# Nanobody design against a Streptomyces DUF4232 protein

The target is a DUF4232 domain-containing protein from Streptomyces.

Target sequence: MNYMVLEVNNHAGVDCNMPGFPRLRFDDAQAATPVYEDSKPQAVVTLAPGETAYAAIRTSSADGSGQNGYKATSLEVFLEGSDDSKSVELPGGSVYIDENAQVTYWQSDLSNALD

Starting nanobody, numbered sequentially along the chain: QVQLVESGGGLVQAGGSLRLSCAASGNDFRILRGGWYRQTPGSQRELVATIRPTEKNPAGNTNYVDSVKGRFTISGDNAKNTVYLQMSSLKPEDTAVYYCNLIVYERGIHLINDYWGQGTQVTVSS

Predicted starting complex, target first:
Amino acid sequence: MNYMVLEVNNHAGVDCNMPGFPRLRFDDAQAATPVYEDSKPQAVVTLAPGETAYAAIRTSSADGSGQNGYKATSLEVFLEGSDDSKSVELPGGSVYIDENAQVTYWQSDLSNALD
Amino acid sequence: QVQLVESGGGLVQAGGSLRLSCAASGNDFRILRGGWYRQTPGSQRELVATIRPTEKNPAGNTNYVDSVKGRFTISGDNAKNTVYLQMSSLKPEDTAVYYCNLIVYERGIHLINDYWGQGTQVTVSS
């Protein structure tokens, strides 16, 4: 199974909306990772203080058949409406990514990100 | 890494009951989906039942193949990281090797992985 998980926790004392999906840049990739449109939630995820939102990243085809893959050693994540990015540590320092990579919309429960 | 232990199989008379268990152990993980599959020699592995626990529905959303609806119940115990298959009104055609499948989120490594049990024989005699 070729899924990474991003977590975002609301550390503020007020509710936080999590619209859309994270924009991802692996290494110096010129284009952001495409979104899995079928993961769009019925309503924008809202996080109460202390709650966590999730996005799942399919880094390669499930059966390992993807083409043009490479080992990425860095990941930057951009939140919607923000100029800032955050670097995310990759499990094991690198991840294999290919042309079939996709990212889900933000979810309130990770179980929803897998279909 | 997560390890699975299956138990509860065996020989039972038609009309009887068995409870299969699939216990997961490991560090800092959450079960996202549990499932039971079965296979007879010469056939493809068949999905029997699945469960998807969510925060809104911790008991999980369940799904069953038509041939077991009303007779089998899949359930979970999050405290024990265990998924169960309660089999009732067993028929000879339920005879198969049953396999547990768990899809888990391993938080410490930020990955979703799936795991399979070794299989447990269920034999239903006439």

All structures and binding outcomes here are computed predictions, not measurements.

## CDR3 Tyr105 and the CDR2 loop

The first design changes the nanobody's Thr54 to Tyr, Tyr105 to Phe and Asp114 to Val. Thr54 rests against target Asp109, and Asp114 grazes target Met1. Tyr105 lies on target Val5 and Leu110 and hydrogen bonds to target Glu7. Predicted affinity decreases sharply, and no reliable binding mode emerges. Phe lacks the hydroxyl that can bond to Glu7, but any of the three changes could be responsible. The starting nanobody remains the template, the best design so far and the one on which the next is built.

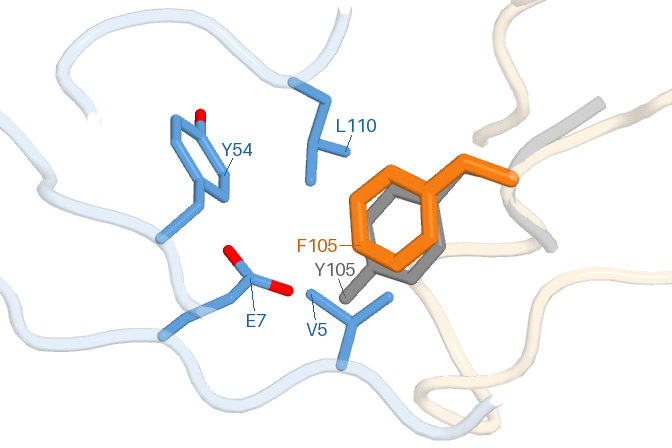
Tyr105 to Phe, with the old side chain in gray, the new one in orange, and target Val5, Glu7, Tyr54 and Leu110 in blue. The close-ups each come from a single predicted structure, whose polar contacts are dashed; the text goes by what most predictions agree on, which may be fewer bonds.

Next comes Arg52 to Gly, at a CDR2 residue that forms a salt bridge with target Asp115. Predicted binding is far weaker, and the template stays. The nanobody cannot be placed with confidence, probably because glycine gives up both the charge and the reach of arginine.

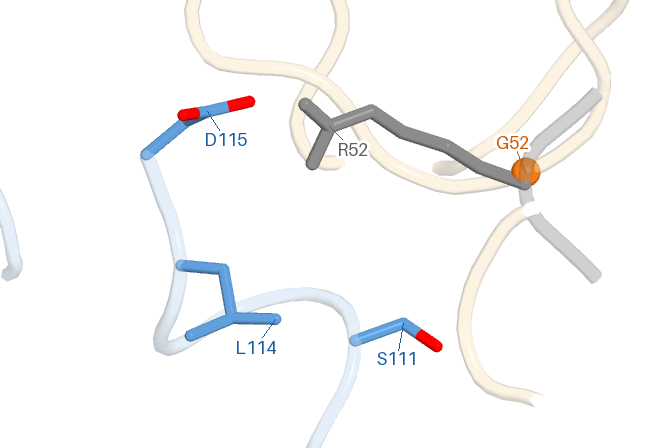
Arg52 to Gly, overlaid on the template's pose near target Ser111, Leu114 and Asp115.

One position along, the change is Pro53 to Phe. The proline's backbone hydrogen bonds to target Ser111. This design comes out ahead in the prediction and becomes the template. Phe53 keeps the backbone bond and adds no contact through its ring. Elsewhere, binder Arg107 settles against target Glu7, while binder Arg30 and Thr54 lose their respective salt bridge and packing with target Asp109, and binder Leu32 loses its backbone bond to target Ser111. Removing proline may let the loop relax, but the contacts do not clearly explain the gain.

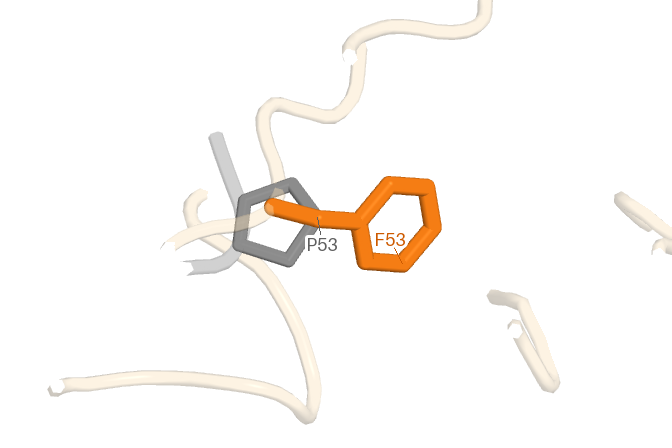
Pro53 to Phe, with no target residue near enough to be drawn.

## The three loops along the target's strand and helix

The following design combines Arg33 to Lys, Tyr105 to Ser and Ile109 to Leu. In CDR1, Arg33 leans on target Leu114 and pairs with target Asp115. Tyr105 covers target Val5, Glu7 and Leu110, and Ile109 just reaches target Pro91. The combination is predicted to destabilize the complex severely and is dropped. No dependable pose remains to inspect. Losing the aromatic ring is a plausible cause, though the other changes may contribute.

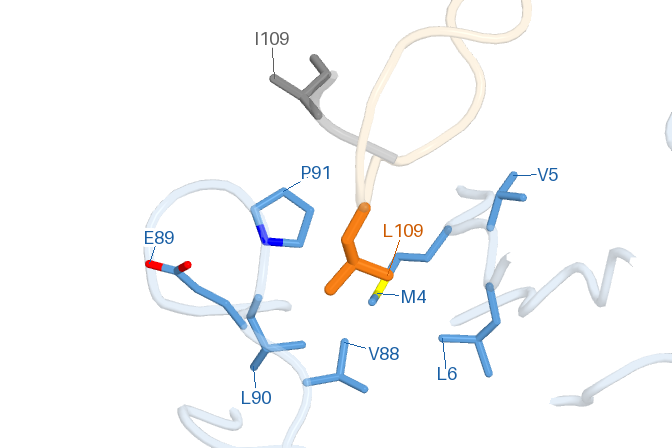
Ile109 to Leu, overlaid on the template's pose near target Met4 to Leu6 and Val88 to Pro91.

Arg52 to Pro, Phe53 to Leu and Leu111 to Trp come together next. In this template, Arg52 bonds to the target's Ser111 backbone, Asn112 and Asp115. Phe53 has its backbone bond to target Ser111, and Leu111 in CDR3 sits against target Met4 and Pro91. Predicted affinity decreases, so none is kept. Trp111 spreads across target Asn2, Tyr3, Met4, Pro91 and Val95, but binder positions 52 and 53 lose their steady hold. The broader CDR3 contact apparently fails to make up for the loss in CDR2.

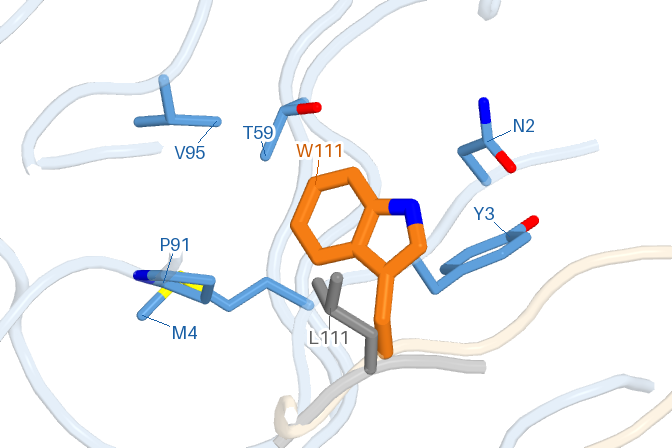
Leu111 to Trp among target Asn2, Tyr3, Met4, Thr59, Pro91 and Val95.

Another design makes the changes Phe53 to Met, Asn57 to Ser and Ile103 to Tyr. Phe53 bonds through its backbone to target Ser111, Asn57 has no lasting contact, and Ile103 only brushes target Leu114. Predicted binding is stronger, and all three enter the template. Tyr103 now lies against target Tyr3 and Leu114, while Met53 skims target Asp109 and Ser111 and Ser57 stays uninvolved. Binder Arg30 recovers its salt bridge with target Asp109, binder Leu32 and Arg52 close onto target Ser111, and binder Arg107 releases target Glu7. The larger ring may fill space that isoleucine leaves open, but the gain belongs to the set as a whole.

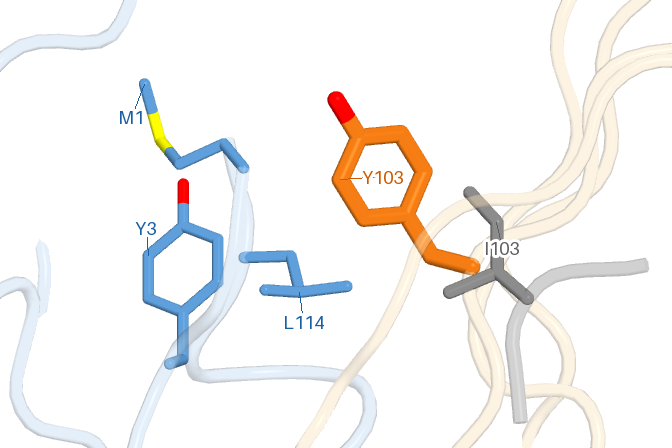
Ile103 to Tyr beside target Met1, Tyr3 and Leu114.

Back in CDR1, the change is Arg33 to Thr. The arginine now makes only glancing contact with target Leu114 and Asp115. The design falls far behind in the prediction and is set aside, with no well-defined pose. Such light contacts hardly explain the loss, though a long, positive side chain may matter near the target's acidic C-terminal end.

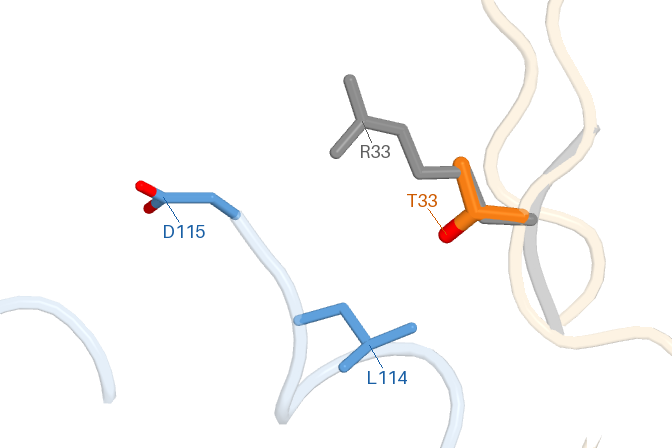
Arg33 to Thr, overlaid on the template's pose beside target Leu114 and Asp115.

His110 to Leu alters a CDR3 residue whose main chain hydrogen bonds to that of target Val5. Predicted affinity is essentially unchanged, and the template retains histidine. Leucine makes the same bond, which suggests that this position works mainly through its backbone.

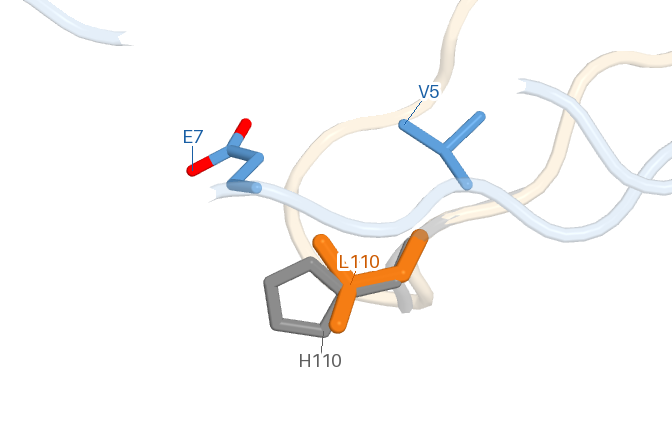
His110 to Leu next to target Val5 and Glu7.

The next combination is Arg52 to Ser, Thr54 to Asn and Tyr105 to Met. Arg52 rests on target Ser111 and hydrogen bonds to target Asn112, and Thr54 lightly meets target Asp109 and Ser111. Tyr105 still contacts target Val5, Glu7 and Leu110. Predicted binding is much weaker, leaving the template as it is. No convincing complex forms. Serine is short and methionine has neither ring nor hydroxyl, so the cost could arise in either loop.

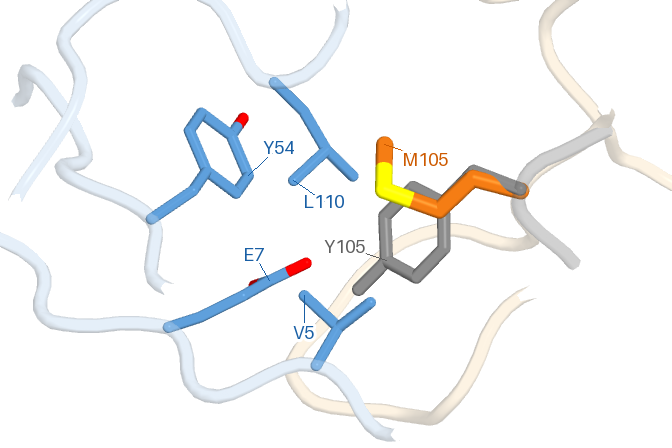
Tyr105 to Met, overlaid on the template's pose near target Val5, Glu7, Tyr54 and Leu110.

Arg33 to Leu, Arg52 to Val and Tyr105 to Val put an aliphatic side chain in each loop. The old residues meet, respectively, target Leu114 and Asp115, target Ser111 and Asn112, and target Val5, Glu7 and Leu110. Predicted affinity decreases steeply, and the design is discarded. Its placement is uncertain, but none of the new side chains can hydrogen bond or offer a charge, which probably suits these partly polar sites poorly.

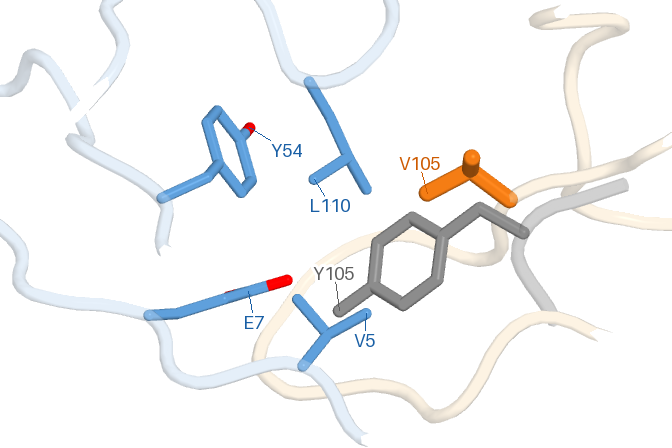
Tyr105 to Val, overlaid on the template's pose near target Val5, Glu7, Tyr54 and Leu110.

## The CDR3 strand and the arginines facing the C-terminal end

Leu111 to Pro replaces the binder side chain that lies against target Met4 and Pro91. The change is predicted to destabilize the complex greatly and is not kept. Pro111 touches target Met4 and Val5, but binder His110 loses its backbone bond to Val5, binder Ile112 leaves target Leu110, and binder Asn113 loses a hydrogen bond to target Asn2. New contacts from binder Arg33 to target Leu114 and from binder Ile109 to target Pro91 do not compensate. Proline's constrained backbone likely distorts the pairing between CDR3 and the target strand.

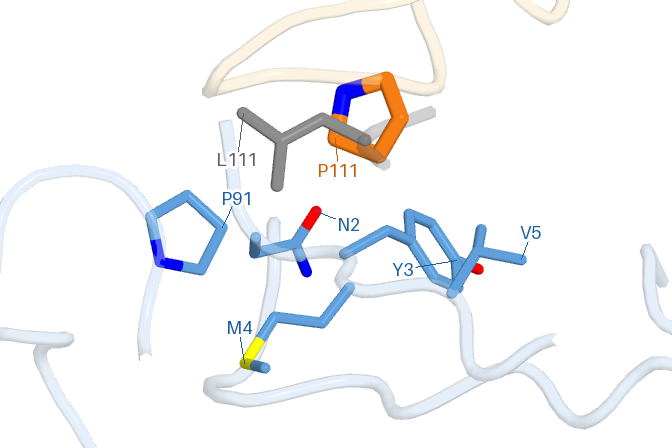
Leu111 to Pro alongside target Asn2, Tyr3, Met4, Val5 and Pro91.

Arg52 to Thr acts alone on the CDR2 contact with target Ser111 and Asn112. In the prediction it comes out far behind the template, which stands. As with glycine, there is no trustworthy pose. Threonine can hydrogen bond, so polarity alone seems insufficient without arginine's length or charge.

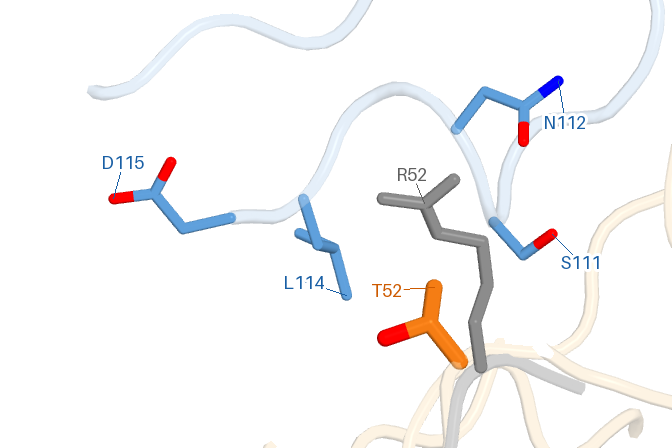
Arg52 to Thr, overlaid on the template's pose near target Ser111, Asn112, Leu114 and Asp115.

In CDR3, the next change is Ile112 to Lys. The isoleucine pairs its backbone with target Tyr3 and nestles among target Tyr3, Val5 and Leu110. Predicted binding is far weaker, with no settled arrangement of the chains, and isoleucine stays. Lysine would bring a charge into a largely hydrophobic patch, where shedding its water is probably costly.

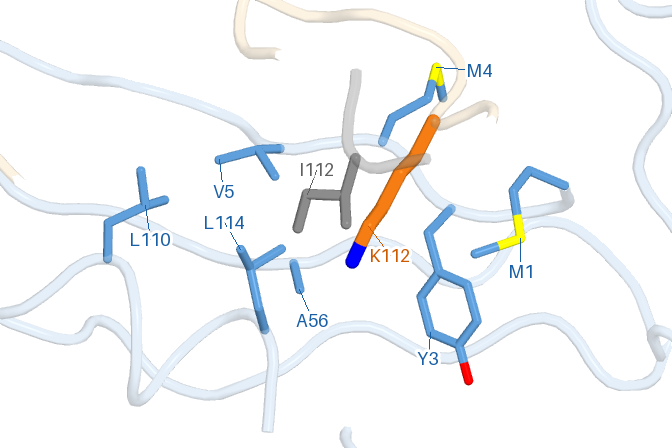
Ile112 to Lys among target Tyr3, Val5, Ala56, Leu110 and Leu114.

Arg33 to Tyr revisits the light CDR1 contact with target Leu114 and Asp115. A large decrease in predicted affinity follows, and the template keeps arginine. The pose is again unresolved. Since neither small threonine nor bulky tyrosine substitutes, charge or flexible reach may matter more than size.

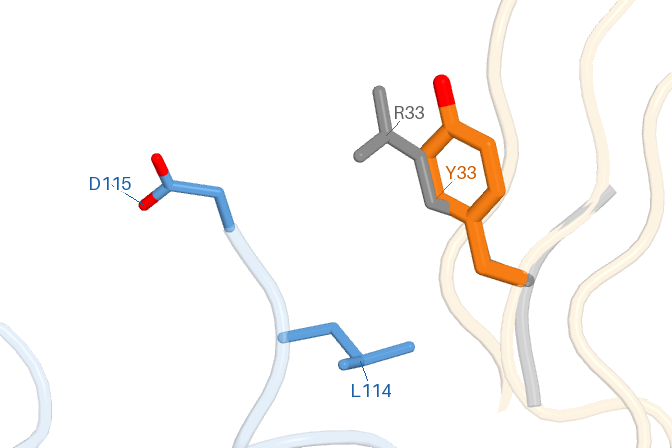
Arg33 to Tyr, overlaid on the template's pose beside target Leu114 and Asp115.

Leu111 to Glu returns to the CDR3 side chain resting on target Met4 and Pro91. Predicted affinity increases, and this design becomes the template. Glu111 only skims target Tyr3, Val5 and Pro91. Binder Arg33 gains packing against target Leu114, while binder Asn113 and Asp114 lose their hydrogen bonds to target Asn2 and Met1, respectively. These contacts offer no clear explanation. Glutamate may be comfortable in a partly exposed position while, unlike proline, preserving the neighboring backbone pairing.

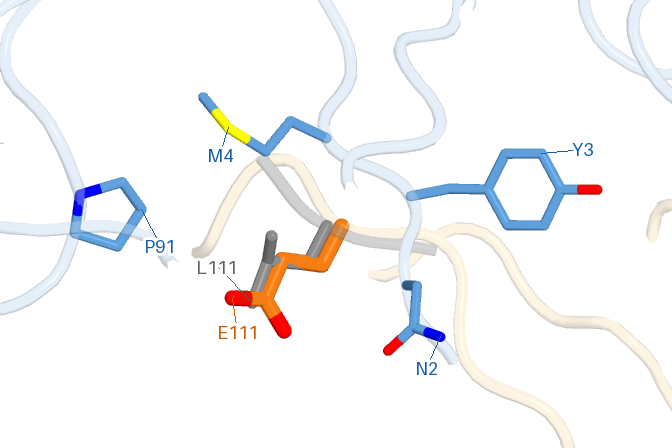
Leu111 to Glu near target Asn2, Tyr3, Met4 and Pro91.

## The base of CDR3

Asp114 to Ile changes a binder residue that now has no persistent contact with the target. Predicted binding is weaker, so aspartate remains. Isoleucine makes no steady contact either, which points to an indirect effect, perhaps on loop shape or solvation.

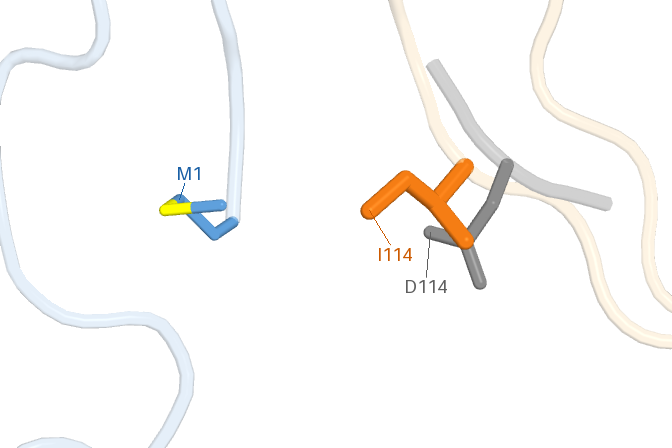
Asp114 to Ile, shown with target Met1.

At the same unengaged position, Asp114 to Glu lengthens the side chain by one carbon. The design comes out about level in the prediction, and the template is unchanged. Glutamate also forms no lasting contact. Set beside isoleucine, this suggests that an acidic, or at least polar, residue suits the site.

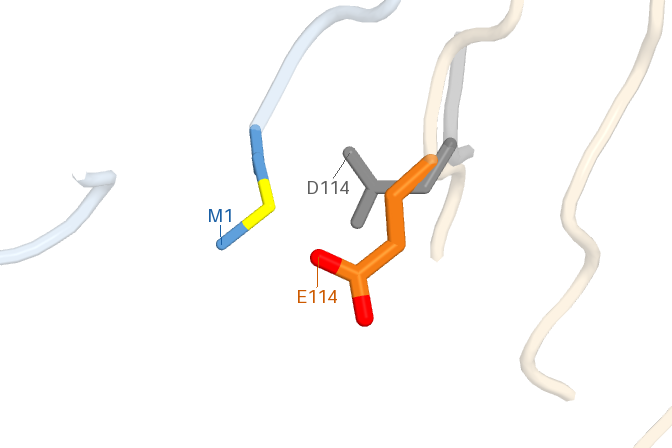
Asp114 to Glu, shown with target Met1.

## The whole interface

The best design overall carries Pro53 to Met (by way of Phe), Asn57 to Ser, Ile103 to Tyr and Leu111 to Glu. Its predicted binding is far stronger than that of the starting nanobody, and its interface is modelled with confidence.

Final sequence: QVQLVESGGGLVQAGGSLRLSCAASGNDFRILRGGWYRQTPGSQRELVATIRMTEKSPAGNTNYVDSVKGRFTISGDNAKNTVYLQMSSLKPEDTAVYYCNLYVYERGIHEINDYWGQGTQVTVSS

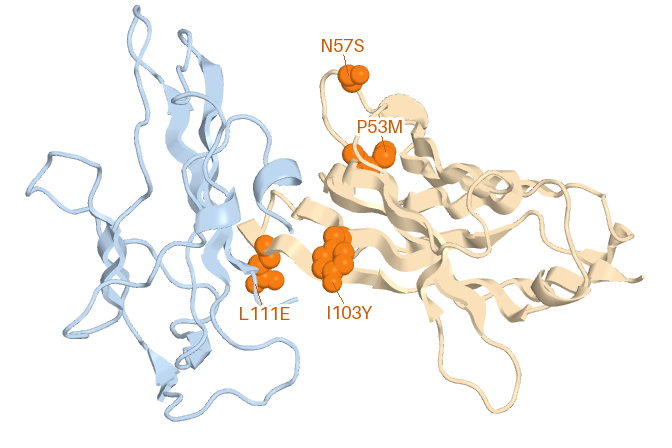
The final complex, with the target in pale blue, the binder in pale orange and the side chains that differ from the start as orange spheres.

The predictions favor a CDR3 that pairs with the target's N-terminal strand, through backbone bonds from binder His110 to target Val5 and from binder Ile112 to target Tyr3. Position 110 accepts leucine as well as histidine, whereas 112 appears to need a hydrophobic side chain for target Tyr3, Val5, Leu110 and Leu114. Binder Leu32, Tyr103 and Tyr105 extend that packing, and Tyr105 adds a hydrogen bond to target Glu7. Both tyrosines look worth keeping, although neither is changed in isolation.

Around the target's C-terminal helix and tail, the predictions favor long, positive side chains. Binder Arg52 meets target Ser111 and Asn112, and binder Arg33 meets target Leu114 and the Asp115 backbone. Binder Arg30, which is never varied, pairs with target Asp109.

The room for change lies at the margins, where binder position 53 does better with phenylalanine than proline and position 111 does better with glutamate than leucine, neither through added packing of its own. The predictions argue against replacing binder Arg33 or Arg52, putting proline in the paired CDR3 strand, bringing a charge to position 112, or trading the acid at 114 for a hydrophobic residue.